# Reading a Nanobody's Interface with Ferrous Iron Transport Protein A

The target is ferrous iron transport protein A from Eubacteriales, a small protein involved in bacterial iron uptake. The site spans several beta strands and the helices beside them.

Target sequence: MKENLHATKKANALCDLKKGQFGCVNGLDSSEGMNRRLQDIGLIEGTTVECVQLSPGGELAAYLVRGAVMALRTEDAAKVYINKM

Starting nanobody: DVQLVESGGGLVQPGGSLRLSCAASGRTFSTSAMGWFRQAPGKAREFVVAITSDDFAFDAVSLEGRFTISRDNAKNTVYLQINSLRPEDTAVYYCASVSDDGPFIPFRPGSIDYWGQGTLVTVSS

Folding the sequences together gives this model.
Amino acid sequence: MKENLHATKKANALCDLKKGQFGCVNGLDSSEGMNRRLQDIGLIEGTTVECVQLSPGGELAAYLVRGAVMALRTEDAAKVYINKM
Amino acid sequence: DVQLVESGGGLVQPGGSLRLSCAASGRTFSTSAMGWFRQAPGKAREFVVAITSDDFAFDAVSLEGRFTISRDNAKNTVYLQINSLRPEDTAVYYCASVSDDGPFIPFRPGSIDYWGQGTLVTVSS
């Protein structure tokens, strides 16, 4: 669809992980303030993240980040770029 | 001003089951995420399971699904069902509450708004 998604290789975001899958953070695309908050909880480049659970409706998911579990909305997780592992 | 009071702890045998309760006082229960942590002797308090205000539940992966959380908003109460109990589950179990209105809900001790006093679960053979 969007051929520019450089897409061709770094298309995956945190919200693309299914339960039990791992990713390595490689960028954030939220507002400056939100990026700061996400980094403060450990979502920084090079960090491994595991998807622990997906909500049935797909609006939330739980992730393990540096030993802590947190829930994120899908719209926010979509702005956390990862390399799948 | 929120108070959380846990109950249901006790002595159980390996392989048994136990249900813990956490009664919350206050009107913010329905807009809070609730969770359970536990602390074994000599160890840090660790995350067990949580449930959001809209009933999305998740647990620590290492617990192999043996821990199930549920909430009853009419009674301002959250429950923890523990199955297939093992000696390593021996710990003080703490109810925790955190606001569920931000962009993310972190379940780490430093992010928790309110703690209960804890209830002891002892698993012995």

Numbering runs sequentially along each chain and follows no antibody scheme. Every swap is in the binder, and each variant is compared with the baseline, the best design so far. All structures and outcomes here are computed predictions, not measurements.

## 1. F107D

What's the predicted binding verdict on F107D in CDR3? Indifferent: no real change. Aspartate gives up the backbone hydrogen bond to target V69 and rests against A68. Gains elsewhere, including a hydrogen bond from binder A57 to target Q53, may compensate. F107 stays.

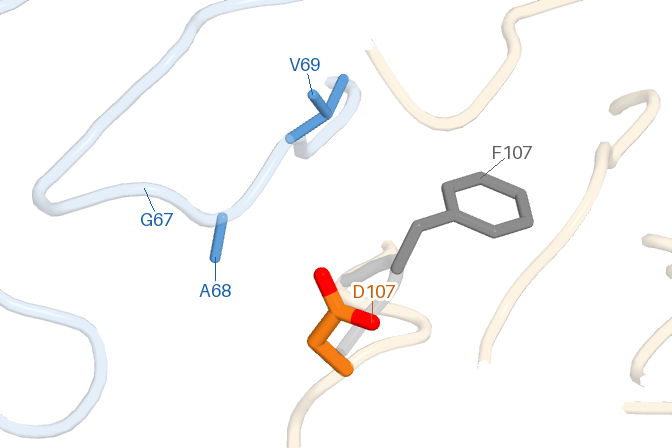
F107D near target A68 and V69, with the old side chain gray, the new one orange and target residues blue. Dashes in these pictures mark polar contacts in a single prediction; only those that persist from model to model count as bonds in the text.

## 2. R108N

Would R108N in CDR3 tighten or loosen the modelled grip? Neither, likely. The shorter asparagine still touches target A68 but loses arginine's packing and hydrogen bond with I41, apparently at little cost. The baseline is unchanged.

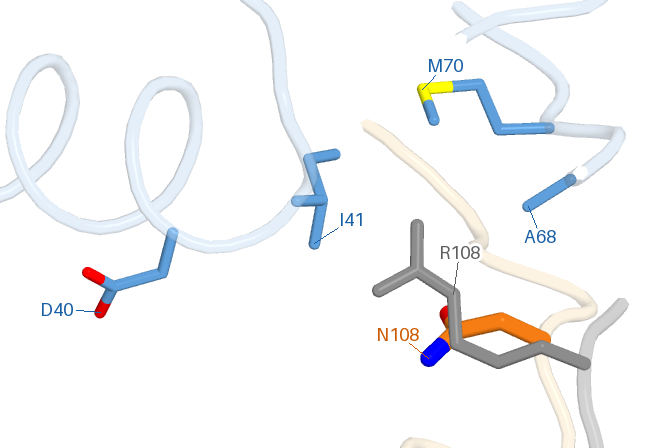
R108N beside target I41 and A68.

## 3. P106V

True or false: P106V in CDR3 weakens binding. False; predicted binding becomes stronger. Proline only grazes target V69 and M70, whereas valine settles against I41 and M70. Its compact, branched side chain probably fills this hydrophobic patch better. The variant becomes the baseline.

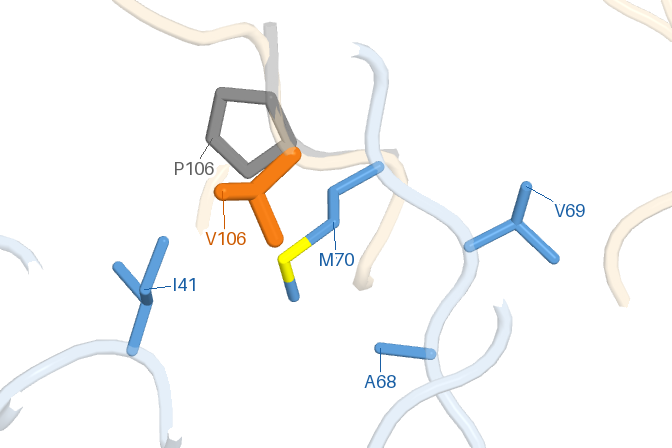
P106V among target I41, V69 and M70.

## 4. I105V

What's the verdict on I105V in CDR3? Indifferent: computed binding hardly moves. The backbone hydrogen bond to target A71 survives the smaller side chain, and added packing on A71 brings no clear benefit. The baseline keeps I105.

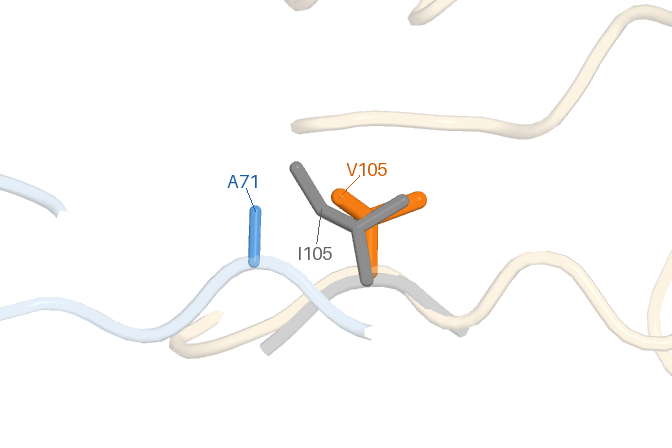
I105V next to target A71.

## 5. R108L

Would R108L tighten or loosen the grip? Loosen it, the prediction says. Leucine still touches target A68 but cannot hydrogen-bond to the I41 backbone. Asparagine loses that bond harmlessly on an earlier baseline, so polarity may matter more than the bond itself. R108 stays.

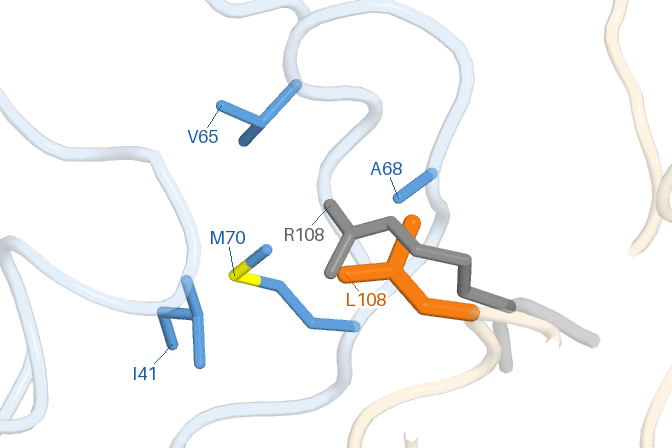
R108L near target I41, V65 and A68.

## 6. V106F

True or false: V106F makes a weaker binder. True, and the predicted loss is large. Phenylalanine keeps valine's contacts with target I41 and M70 and adds A68, so lost contacts cannot explain it. The ring may be too bulky for the space. V106 remains.

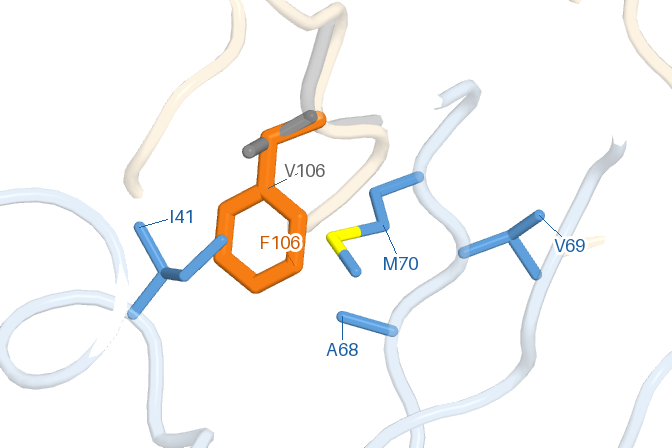
V106F against target I41, A68 and M70.

## 7. F56Y

What's the binding verdict on F56Y in CDR2? Unfavorable: much weaker predicted binding. Tyrosine hydrogen-bonds to the backbone of target L54 and S55 and reaches P56, but leaves Q53, A61 and A62. Accommodating the hydroxyl seems to draw the ring from its seat. F56 stays.

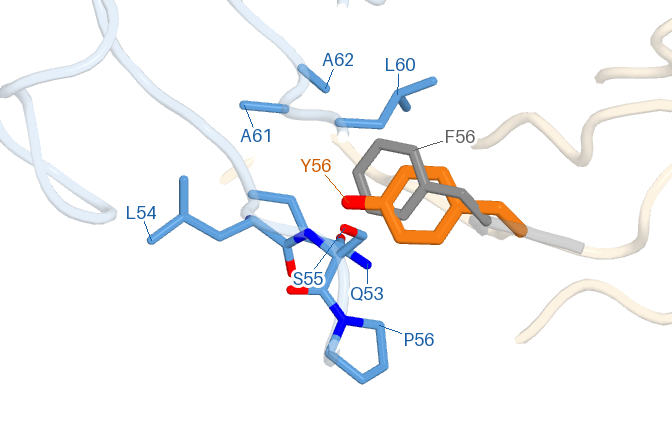
F56Y with target Q53, L54, S55, P56 and A62.

## 8. F58L

Would F58L in CDR2 tighten or loosen the predicted hold? Probably neither. Leucine retains target A62 and V69 but no longer reaches Q53 or A71. New contacts, including a salt bridge between binder D54 and target R73, may offset this. The swap is not kept.

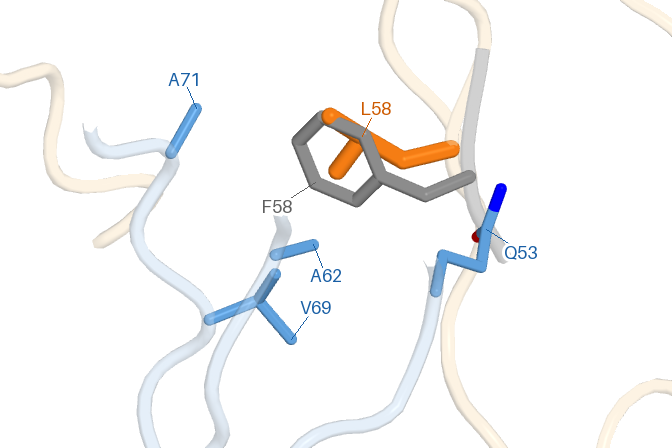
F58L near target Q53, A62, V69 and A71.

## 9. F58M

True or false: F58M weakens binding. False; modelled binding barely shifts. Flexible methionine covers target A62, V69 and A71, missing only Q53. Like leucine, it suggests that this position can do without an aromatic ring. The baseline keeps F58.

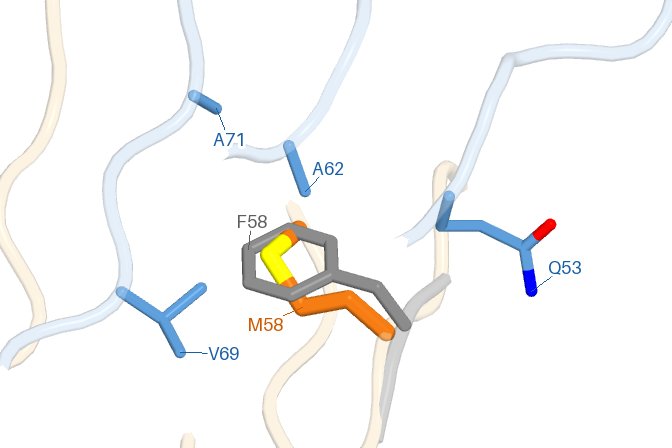
F58M beside target A62, V69 and A71.

## 10. F107M

What's the verdict on F107M? Favorable: stronger predicted binding. Both residues make the same backbone hydrogen bond to target V69, so local contacts leave the gain unexplained. Elsewhere, binder D54 gains a salt bridge to target R73, while binder R108 loses its hydrogen bond to target I41. M107 joins the baseline.

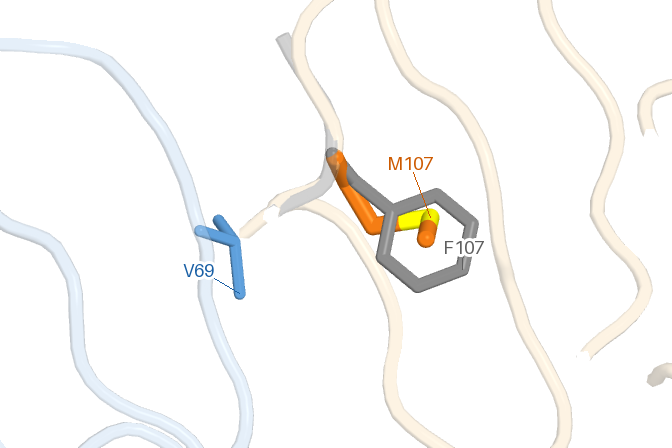
F107M alongside target V69.

## 11. P103H

Would P103H in CDR3 tighten or loosen the grip? It is predicted to tighten it. Proline leans on target M34 and R37. Histidine keeps M34, touches and hydrogen-bonds to D76, and pairs its backbone with that of R73. Unlike proline, it offers a backbone NH and a polar ring, which plausibly suit this charged edge. Binder D101 also gains a salt bridge to target R37. H103 is carried forward.

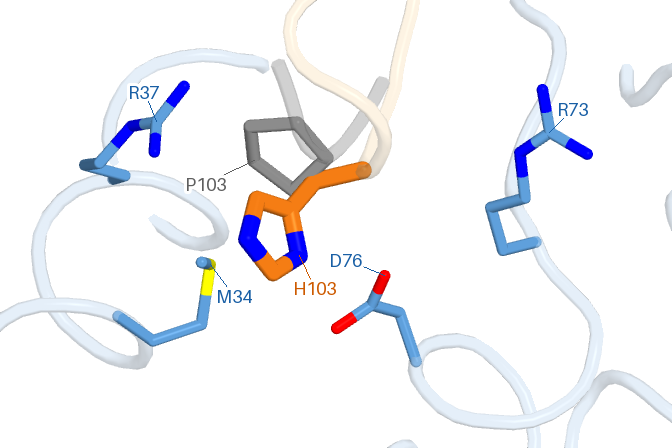
P103H among target M34, R37, R73 and D76.

## 12. S99Y + I105V

True or false: S99Y + I105V, both in CDR3, make a weaker binder. False; together they strengthen computed binding. Position 99 makes no lasting target contact before or after, and position 105 keeps its backbone bond to target A71. A new salt bridge between binder D100 and target R73 hints at a shift in the loop. I105V alone is neutral on an earlier baseline, but S99Y is untested alone, so the credit belongs to the pair. Both enter the baseline.

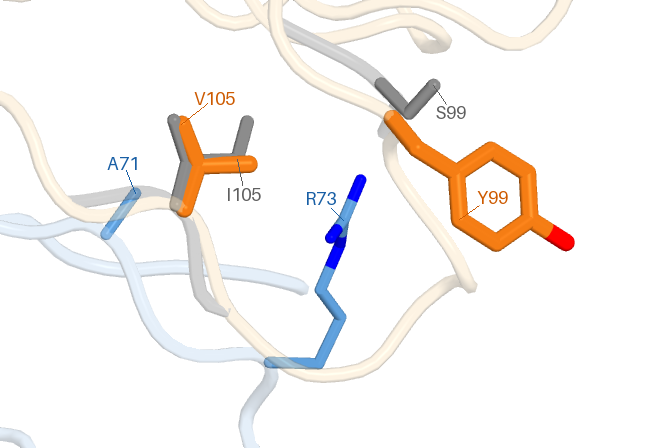
S99Y + I105V with target A71 and R73.

## 13. F104D

What's the binding verdict on F104D in CDR3? Unfavorable: weaker predicted binding. Phenylalanine nestles against target R37, L38, I41 and L72. Aspartate trades all that for a salt bridge to R37, probably a poor exchange in a largely hydrophobic hollow. Binder D100 also loses its bridge to target R73. F104 stays.

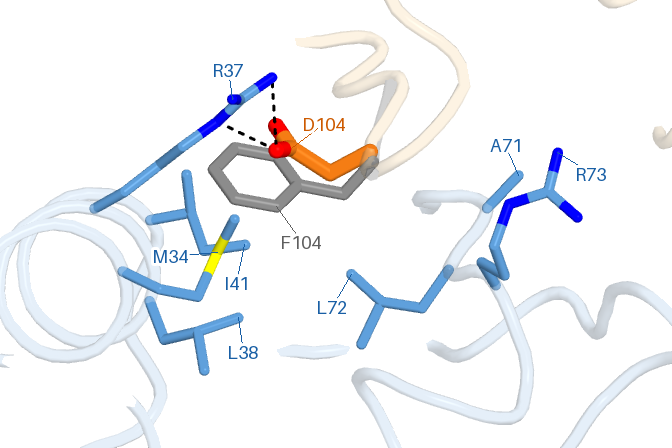
F104D facing target R37, L38, I41 and L72.

## 14. F104D + M107H

Would F104D + M107H tighten or loosen the modelled grip? Loosen it greatly. Aspartate bridges to target R37 and touches L72, but abandons L38 and I41. Histidine preserves the backbone bond to target V69. The drop exceeds that of F104D alone, suggesting an added cost from M107H that the contacts do not explain. Neither swap is kept.

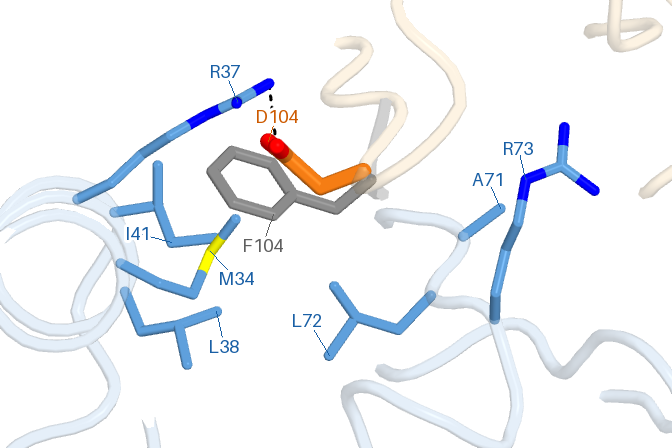
The F104D swap of this pair, near target R37, I41 and L72.

## 15. F56V + R108I

True or false: F56V + R108I weakens binding. True, as computed. Valine touches only target E59 and L60, giving up most of the ring's broad footprint. Isoleucine touches target A68 but lacks arginine's hydrogen bond to I41, which is present again in this baseline. Either loss could be responsible, and the baseline stands.

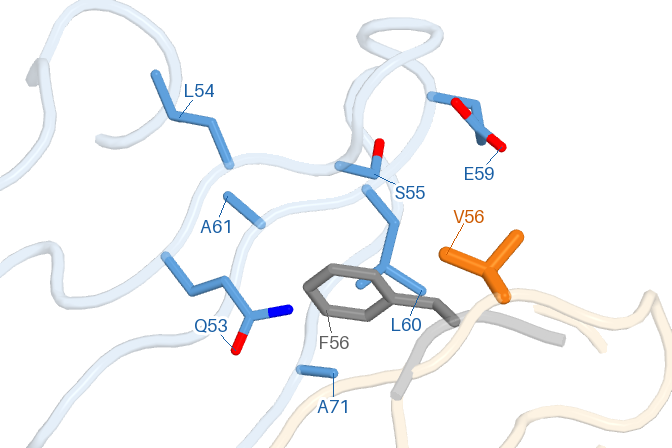
The F56V swap of this pair, near target L54, E59 and L60.

## 16. M107F

What's the verdict on M107F, which restores the starting residue? Unfavorable: binding is expected to weaken. The backbone bond to target V69 persists, while binder D100 loses its salt bridge to target R73. This agrees with variant 10 and suggests that methionine helps indirectly, perhaps through loop shape. M107 remains.

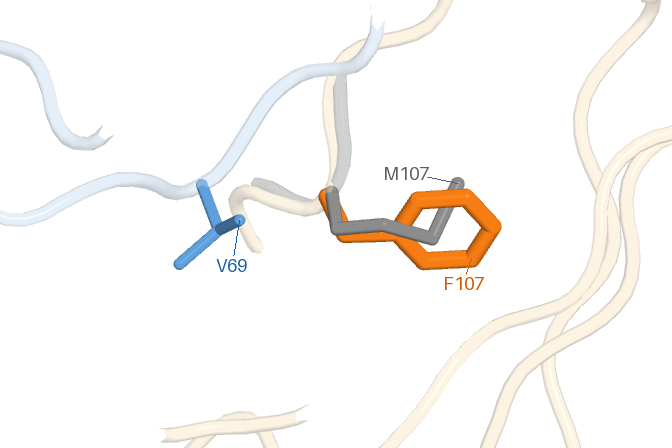
M107F next to target V69.

## 17. A57P

Would A57P in CDR2 tighten or loosen the predicted grip? Neither, likely. The backbone hydrogen bond to target Q53 survives, presumably through the binder's carbonyl oxygen, since proline has no NH to donate. A57 stays.

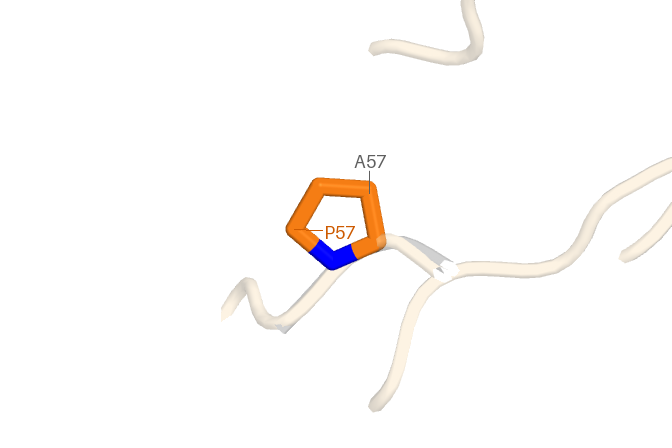
A57P, with no target residue close enough to be drawn.

## What the target wants

The best design carries S99Y + P103H + I105V + P106V + F107M. It is predicted to bind far better than the starting nanobody, and its interface is modelled with confidence.

Final sequence: DVQLVESGGGLVQPGGSLRLSCAASGRTFSTSAMGWFRQAPGKAREFVVAITSDDFAFDAVSLEGRFTISRDNAKNTVYLQINSLRPEDTAVYYCASVYDDGHFVVMRPGSIDYWGQGTLVTVSS

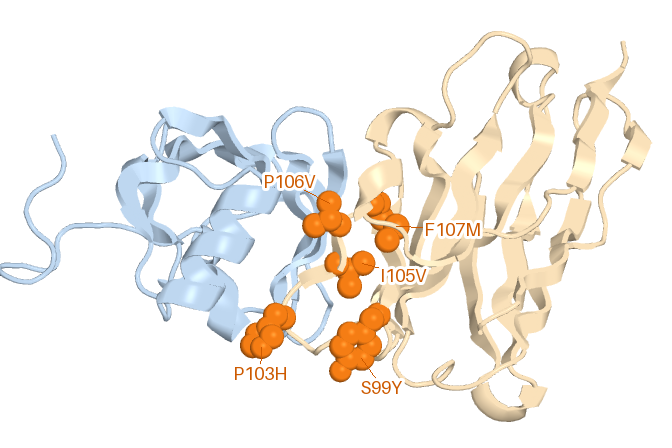
The final complex, with the target pale blue, the binder pale orange and the changed side chains as orange spheres.

The predictions favor a CDR3 that runs along the target's strand, with binder positions 103, 105 and 107 pairing backbone to backbone with target R73, A71 and V69. Along that stretch they prefer histidine at 103 beside target D76, phenylalanine at 104 in the hydrophobic hollow, compact valine at 106 and methionine at 107. Position 105 accepts valine or isoleucine.

In CDR2, F56 appears to be the main anchor, while position 58 tolerates phenylalanine, leucine or methionine. Framework F47 and V61 add packing on target V69 and V52. Around this core, binder D54 and D100 form salt bridges with target R73, and binder D101 with target R37.

The predictions argue against a hydroxyl on the ring at 56, aspartate at 104, a bulky ring at 106 and leucine in place of a polar residue at 108. In these models, a new hydrogen bond or salt bridge does not repay the packing lost at 56 or 104.